# Mutating an antibody Fv against a Flavobacterium protein

The target is a peptidase S12 Pab87-related C-terminal domain-containing protein from Flavobacterium sp., possibly a single domain of it: MLRNYTGKYKDNWFGNVNITLENGELRFSSEMSPLLKGVLCYYIDNTFVVKWDERSFDADAFIKFSKDFDGNPDGFVMKAISPETDFSYDFQDLDFKKVK

The starting Fv: VH: QVQLQQSGAELAKPGASVNLSCKASGYSLRRSSIHWVKQRPGQGLEWIGYIIPVILFISYNQQFKDKATLTADKSSSTAYMQLSRLTYEDSSVYYCARRGREGRNSSRIMAVWGTGTTVTVSS VL: DVLMTQIPLSLPVSLGDQASISCRSSQNLSKKKSKNRFEWYLQKPGQSPKLLIYKISKRASGVPDRFSGSGSGTDFTLKISRVEAEDLGVYYCFQAVFMPPTFGSGTKLEIK

Predicted starting complex, target first:
Amino acid sequence: MLRNYTGKYKDNWFGNVNITLENGELRFSSEMSPLLKGVLCYYIDNTFVVKWDERSFDADAFIKFSKDFDGNPDGFVMKAISPETDFSYDFQDLDFKKVK
Amino acid sequence: QVQLQQSGAELAKPGASVNLSCKASGYSLRRSSIHWVKQRPGQGLEWIGYIIPVILFISYNQQFKDKATLTADKSSSTAYMQLSRLTYEDSSVYYCARRGREGRNSSRIMAVWGTGTTVTVSS
Amino acid sequence: DVLMTQIPLSLPVSLGDQASISCRSSQNLSKKKSKNRFEWYLQKPGQSPKLLIYKISKRASGVPDRFSGSGSGTDFTLKISRVEAEDLGVYYCFQAVFMPPTFGSGTKLEIK
């Protein structure tokens, strides 16, 4: 089930993000931002919370996956949990599509 | 009072490299997105790329990925752009700009620009 | 890359005239949720660009209300209701909807 979310996802601005499965947990890793990595914690439906390993970022975010007609994850969007998250983490403008 | 102070004019020979600096004052570079823009003499503006220093995010216009290298030094609040293997076509004014919000609910905009650095490539 | 074509390239005016500048994008900016990342900049001679309009139609801080922006999709317009001497220079539209962000070809507003 969680394995279906794994893969490489691309946003035109942010570049590639890898979603991997490690010790039963999904992990987020940005290729263009090596410090931006964290664990995905289940929230509801197709939505997770990413908690960054670097807690001083104070930029935890929702990740909401989309699915194709066959029910397979094909992308995700993001939203900062706090509206006070500054411009460097404007996640709501990102639109990731799964790369094959 | 937010300002971006850019380094002085550069004169370089073809094949050399130059390092341009963009120093922020009046705010911390740690939460800044610094964009770089090229303007050839008498011509328009070309976006080169940007850096988010706090997370080491760097993105380039494909056109410039083999020409420009973006770095930042958070302790000195300075962003850098190195231009390599210079040609006459690299002679331009290079601007840095901060793209960020002016307030809690505002859009990200490039409201703060540096004064520009002129690079002249000449034999 | 998204090509931003401005018309006219040069716009001679008398002070007090109304001015209108068009910007056309080669791709429909409404295809992305970031569709409102469209801006206008003014570059006066010897100066850095200065933001005038963002979100297609919102005036930046300190910009007089004689400036207005409009448009959607591929067609955008900047209007100046009464041109003043301080308005002279080169105007650029800018999109940050598609990567890479691109500026328009420029429109020089100058005295007849």

Numbering is sequential along each chain. Antibody residues are marked VH or VL, and unmarked residues are the target's. Structures and binding effects all come from computation, not experiment.

At the starting site, VH Tyr50 and CDR-L3 surround Trp13, while CDR-H2 covers a largely hydrophobic patch of Phe14, Met32, Ser33, Leu35, Leu36, Phe57 and Tyr89. Arginines in CDR-H3 and CDR-L1 pair with Glu84, Asp90 and Asp93. Each round is compared with the working design, the best so far, which changes only when mutations are explicitly kept.

## Round 1: VH R108P

VH Arg108, in CDR-H3, forms a salt bridge with Asp90 and hydrogen-bonds to the Phe87 backbone. The proline variant is predicted to bind better and is kept. VH Pro108 only grazes Asp93, so contacts do not explain the gain; proline may stiffen the loop.

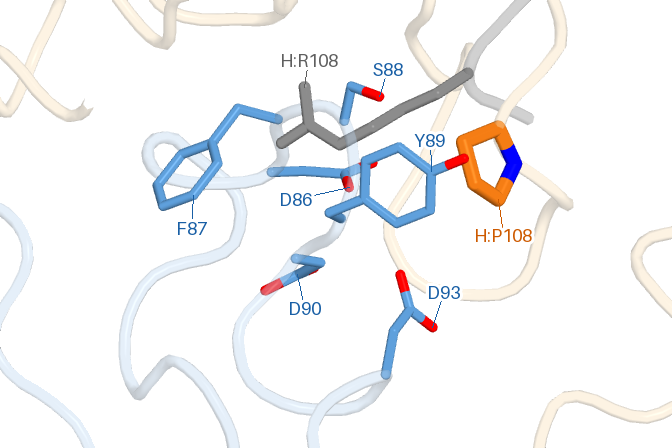
VH R108P near Phe87, Asp90 and Asp93, with the old side chain gray, the new one orange and target residues blue. Each close-up shows one of several predicted models, with close polar atoms joined by dashes; the text follows the consensus of the predictions, so the two can differ.

## Round 2: VH R31H and VL M99L

VH Arg31, in CDR-H1, pairs with Glu84, and VL Met99, in CDR-L3, rests on Asn12 and Trp13. Computed binding holds about level. VH His31 packs and hydrogen-bonds against Asp86 and Phe87, while VL Leu99 retains only Trp13. Gains and losses may cancel.

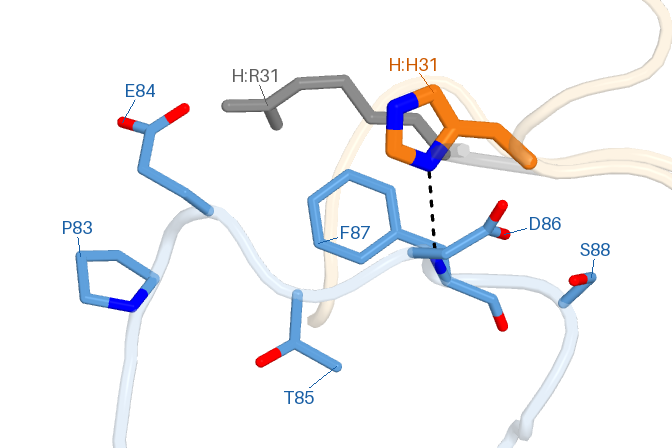
VH R31H beside Glu84, Asp86 and Phe87.

## Round 3: VH R31A and VH S59V

VH Arg31 has its Glu84 salt bridge, and VH Ser59, in CDR-H2, brushes Trp13 and Met32. This variant ranks lower. Its placement on the target is uncertain, leaving no contacts to interpret, though alanine cannot replace the ionic pair.

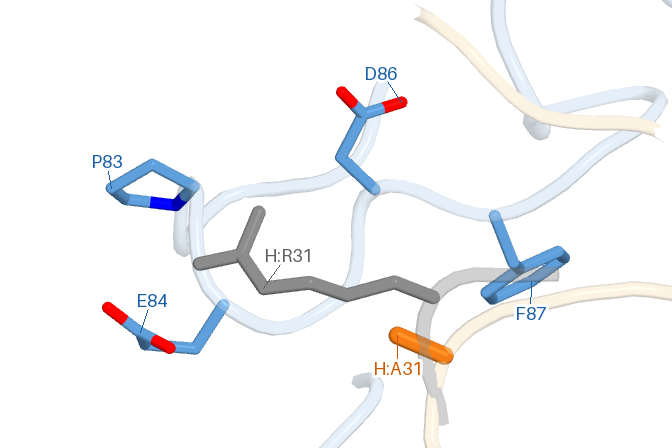
VH R31A overlaid on the working design's pose, near Glu84, Asp86 and Phe87.

## Round 4: VH R31G and VH R101N

VH Arg31 pairs with Glu84, while VH Arg101, in CDR-H3, bridges Asp90 and Asp93 and lies against Gln92. Computed binding goes down sharply, and no reliable binding geometry emerges. Removing both positive charges from this acidic surface is a plausible cause.

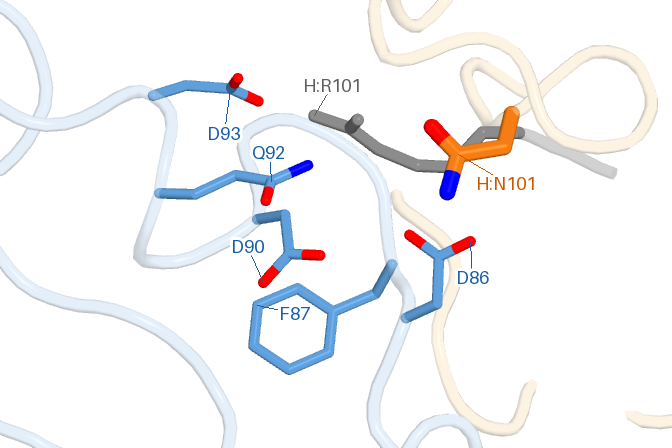
VH R101N overlaid on the working design's pose, near Asp90, Gln92 and Asp93.

## Round 5: VH R30Q and VH I58L

VH Arg30 hydrogen-bonds to the Glu84 backbone, and VH Ile58 skims Met32. The result is expected to be a weaker binder. VH Gln30 finds no lasting partner. VH Leu58 gains a backbone hydrogen bond to Ser33, but neighboring VH Phe57 loses Met32, which may be the greater cost.

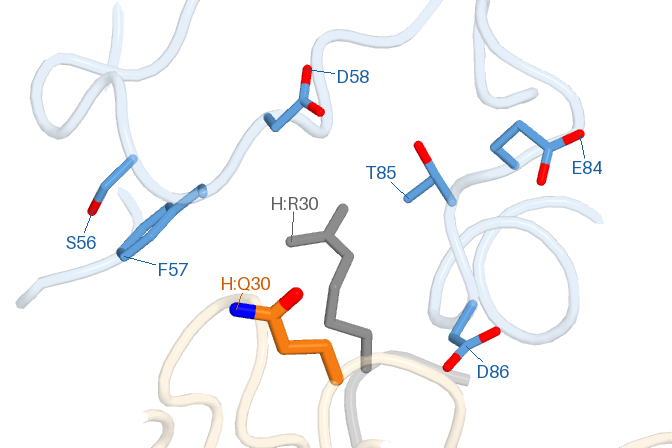
VH R30Q near Ser56, Phe57 and Glu84.

## Round 6: VH R30L and VL F98M

VH Arg30 holds the Glu84 backbone, and VL Phe98 lightly touches Asn12 and Trp13. The pair ranks about the same. Neither new residue engages the target consistently, while VH Leu56 picks up Leu35 and VH Arg104 picks up Pro83. The lost hydrogen bond appears dispensable.

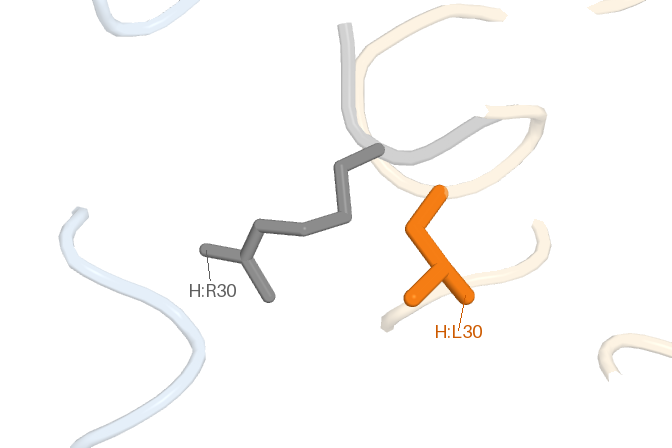
VH R30L, with the old binder overlaid on the new pose and no target residue close enough to draw.

## Round 7: VH V54L and VL M99F

VH Val54, in CDR-H2, just reaches the target's Phe57, and VL Met99 lies on Asn12 and Trp13. Computed binding goes up, and both mutations are kept. VH Leu54 now packs against Phe57, VL Phe99 against Trp13, and VH Leu56 against Leu35. Larger hydrophobic groups probably cover these aromatics better, though the credit cannot be divided.

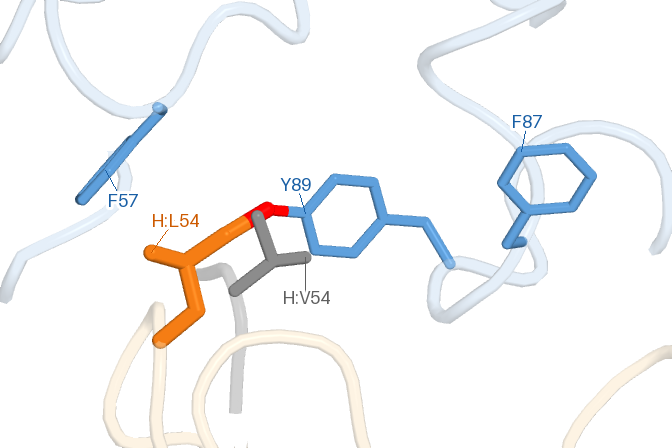
VH V54L facing Phe57, Phe87 and Tyr89.

## Round 8: VH F57Q

VH Phe57 sits against Phe14, Met32 and Ser33. With glutamine, the Fv is predicted to bind worse. VH Gln57 loses Met32, and the backbone hydrogen bond from VH Ile55 to Ser33 disappears. A flexible polar side chain seems a poor substitute for the ring on this greasy patch.

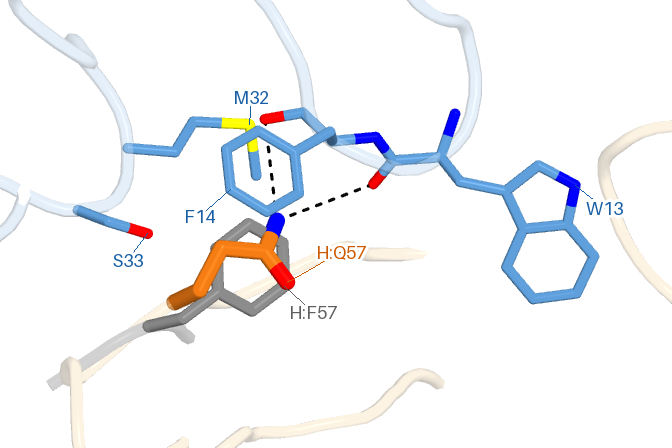
VH F57Q against Phe14, Met32 and Ser33.

## Round 9: VH N105G and VL R37Y

VH Asn105, in CDR-H3, has no stable target contact, and VL Arg37, in CDR-L1, forms a salt bridge with Asp93. The variant ranks higher and becomes the working design. VH Gly105 remains unengaged, VL Tyr37 both hydrogen-bonds to and packs on Asp93, and VH Arg31 gains Phe87. Tyrosine may help by combining a hydroxyl donor with a broad contact surface.

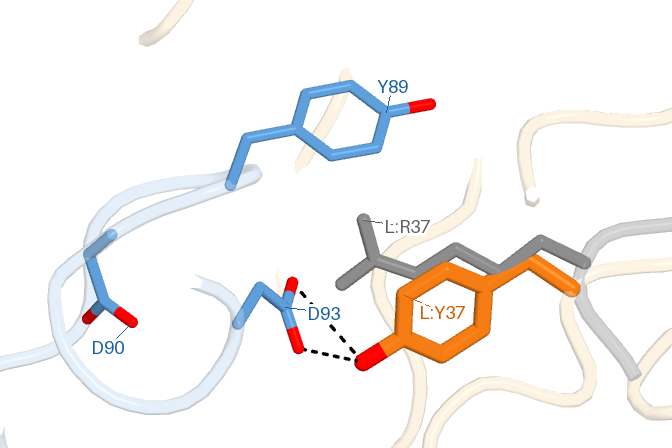
VL R37Y near Tyr89, Asp90 and Asp93.

## Round 10: VH R31F, VH F57W, VH I58M and VL V97W

VH Arg31 lies on Phe87, and VH Phe57 on Phe14, Met32 and Ser33. VH Ile58 grazes Met32, as VL Val97 does Trp13. This combination is expected to be a much weaker binder and cannot be placed reliably. The tryptophans might crowd the site, but no single mutation can be blamed.

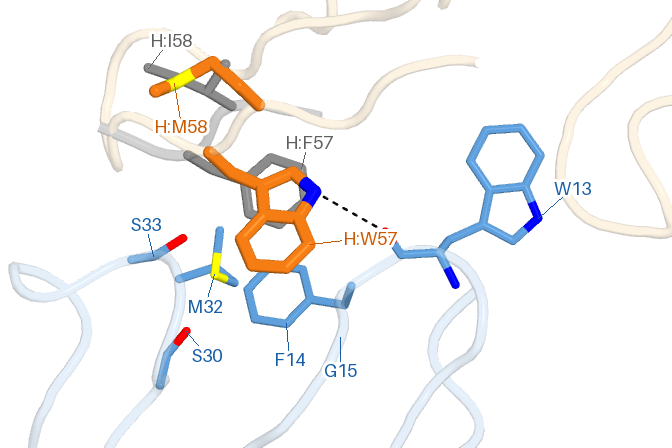
VH F57W and I58M near Phe14, Met32 and Ser33.

## Round 11: VH R99D

VH Arg99, at the base of CDR-H3, makes no persistent target contact. Aspartate here ranks lower. VH Asp99 merely brushes Ser88, and although backbone hydrogen bonds to Met32 and Ser88 appear elsewhere, VH Arg101 loses Gln92 and Asp93, and VH Arg31 loses Phe87. The charge reversal may act indirectly, through loop shape.

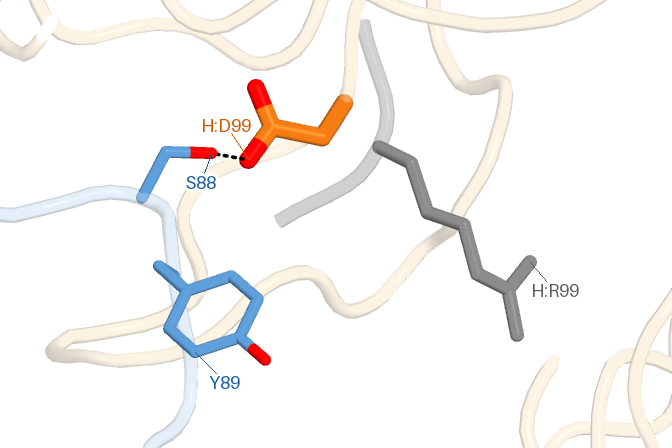
VH R99D near Ser88 and Tyr89.

## Round 12: VH L56I

VH Leu56, in CDR-H2, packs against Leu35. Computed binding goes down with its isomer. VH Ile56 touches the same residue, so the contacts offer no explanation; branching nearer the backbone may suit the loop less well.

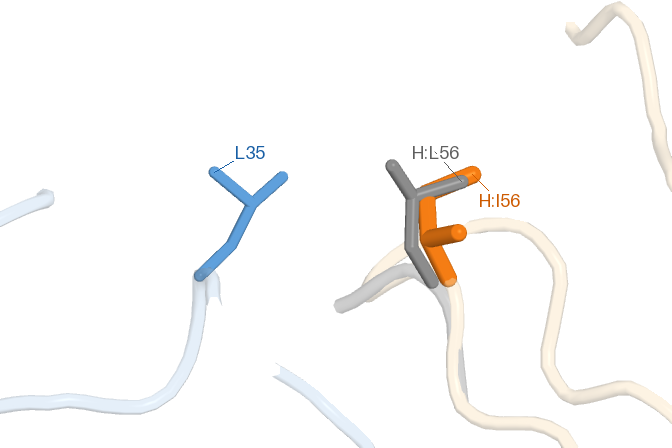
VH L56I beside Leu35.

## Round 13: VH G103Y and VH R104L

In CDR-H3, VH Gly103 has no regular partner and VH Arg104 rests on Pro83. The double mutant is predicted to bind worse. VH Leu104 keeps Pro83, VH Tyr103 finds nothing to hold, and VH Arg31 leaves Phe87. Losing glycine's flexibility or a positive charge near Glu84 could be responsible.

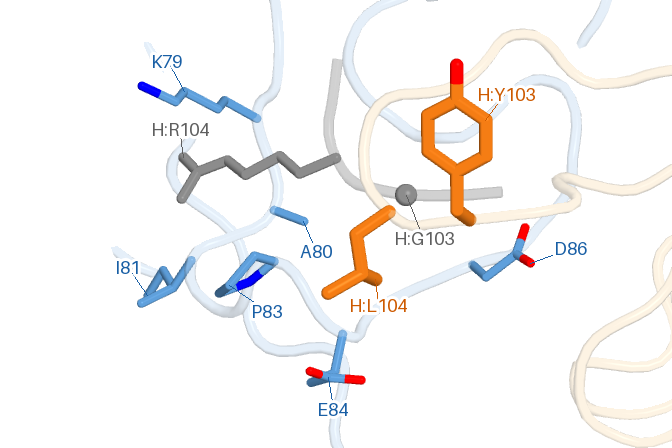
VH R104L and G103Y near Pro83, Glu84 and Asp86.

## Round 14: VL F98Y

VL Phe98 makes only glancing contact with Trp13. Predicted binding is essentially unchanged. VL Tyr98 is just as peripheral, so its hydroxyl apparently adds little. Elsewhere, VH Ile52 gains Tyr89 while contacts with Phe87 and Gln92 lapse.

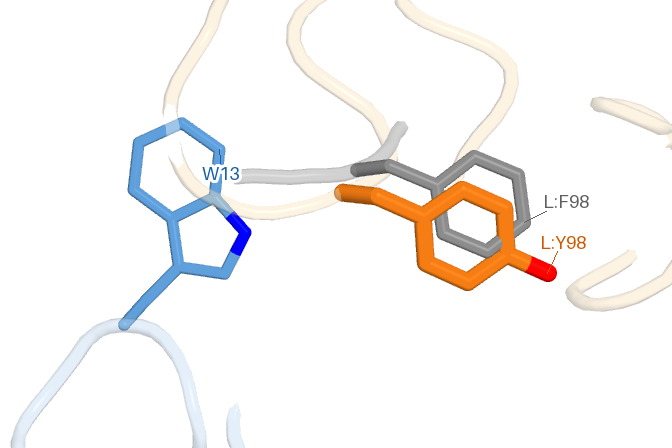
VL F98Y beside Trp13.

## Round 15: VL Y37R

VL Tyr37 packs on Asp93 and hydrogen-bonds to it. The reversion ranks lower. VL Arg37 restores the salt bridge without the packing, and nearby contacts rearrange. This isolates tyrosine as a contributor in round 9 and suggests that fit matters more than charge here.

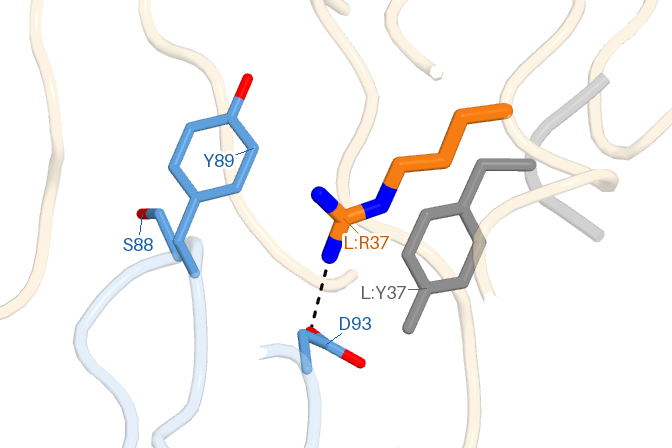
VL Y37R near Ser88, Tyr89 and Asp93.

## Round 16: VH S33A and VH F57Q

VH Ser33, in CDR-H1, skims Ser88, and VH Phe57 covers Phe14, Met32 and Ser33. The Fv is predicted to bind far worse. VH Ala33 packs on Ser88, and hydrogen bonds form to the Trp13 and Asp93 backbones. However, VH Gln57 again loses Met32, and VH Ile55 its hydrogen bond to Ser33. Round 8 implicates glutamine, but the contacts do not explain the larger drop.

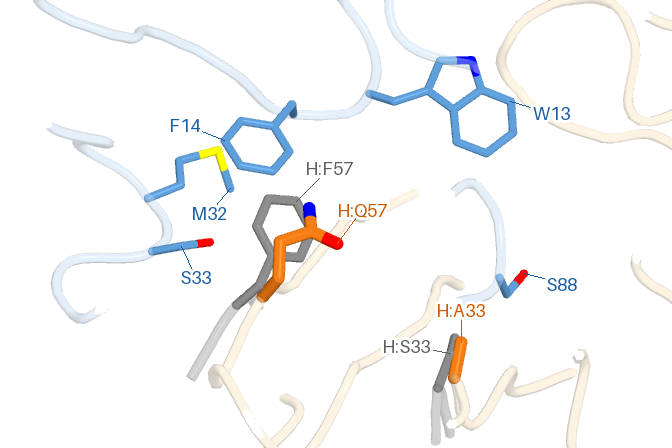
VH F57Q and S33A near Phe14, Met32, Ser33 and Ser88.

## Round 17: VH R31W, VH R99D, VH P108R and VL A96S

VH Arg31 rests on Phe87 and VL Ala96 on Trp13, while VH Arg99 and VH Pro108 lack steady contacts. The variant is expected to be a stronger binder, and all four mutations are kept.

The pose shifts. VH Trp31 packs against Phe57, Ala59, Asp86 and Phe87 and hydrogen-bonds to the Phe57 backbone. VH Arg108 joins VL Ser96 on Trp13, and VH Asp99 stays unengaged. VH Ser107 gains hydrogen bonds to Asp90 and VL Lys33 to the Gln92 backbone, while VH Arg101 releases Gln92 and Asp93.

The indole's broad footprint is a plausible driver, but nothing isolates it. Aspartate at VH 99 and arginine at VH 108 both fared worse earlier, so their effects may depend on context, or be outweighed here.

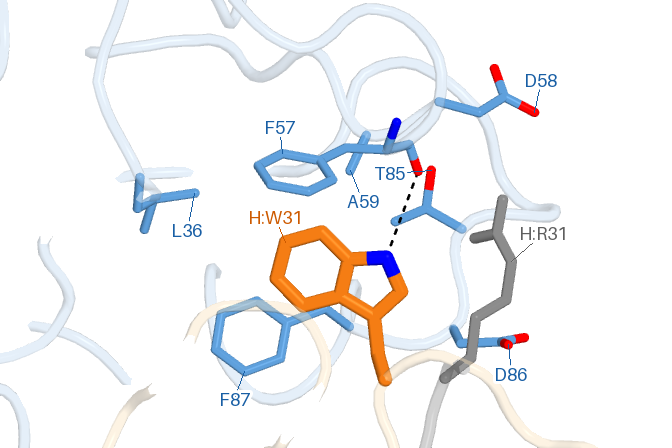
VH R31W among Phe57, Ala59, Asp86 and Phe87.

## The resulting design

The round 17 design is the best overall: VH: QVQLQQSGAELAKPGASVNLSCKASGYSLRWSSIHWVKQRPGQGLEWIGYIIPLILFISYNQQFKDKATLTADKSSSTAYMQLSRLTYEDSSVYYCARDGREGRGSSRIMAVWGTGTTVTVSS VL: DVLMTQIPLSLPVSLGDQASISCRSSQNLSKKKSKNYFEWYLQKPGQSPKLLIYKISKRASGVPDRFSGSGSGTDFTLKISRVEAEDLGVYYCFQSVFFPPTFGSGTKLEIK

It ranks far higher than the start, with a confidently modelled interface. It carries VH R31W, V54L, R99D and N105G, plus VL R37Y, A96S and M99F; VH 108 is back to arginine.

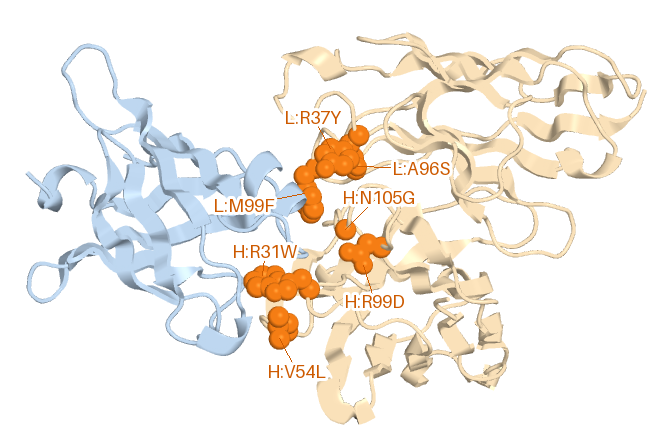
The final complex, with the target pale blue, the Fv pale orange and side chains that differ from the start as orange spheres.

## What this target wants

The predictions favor hydrophobic coverage from CDR-H2: VH Leu54 on Phe57, VH Ile55 on Leu36 with its backbone bonded to Ser33, VH Leu56 on Leu35, and VH Phe57 on Phe14 and Met32. Trp13 is surrounded by VH Tyr50, VH Arg108 and CDR-L3, including aromatic VL Phe99. VH Trp31 spans Phe57 and Phe87, though its support comes from a combined change.

On the acidic side, the predictions favor hydrogen-bond donors that fit closely, with VL Tyr37 at Asp93 and VH Ser107 at Asp90. VH 30 and VL 98 appear more tolerant.

They disfavor glutamine at VH 57, isoleucine at VH 56, arginine at VL 37 and VH R99D on its own. Removing the arginines at VH 31 and 101 together, or adding bulk at several contact positions as in round 10, is also predicted to be costly.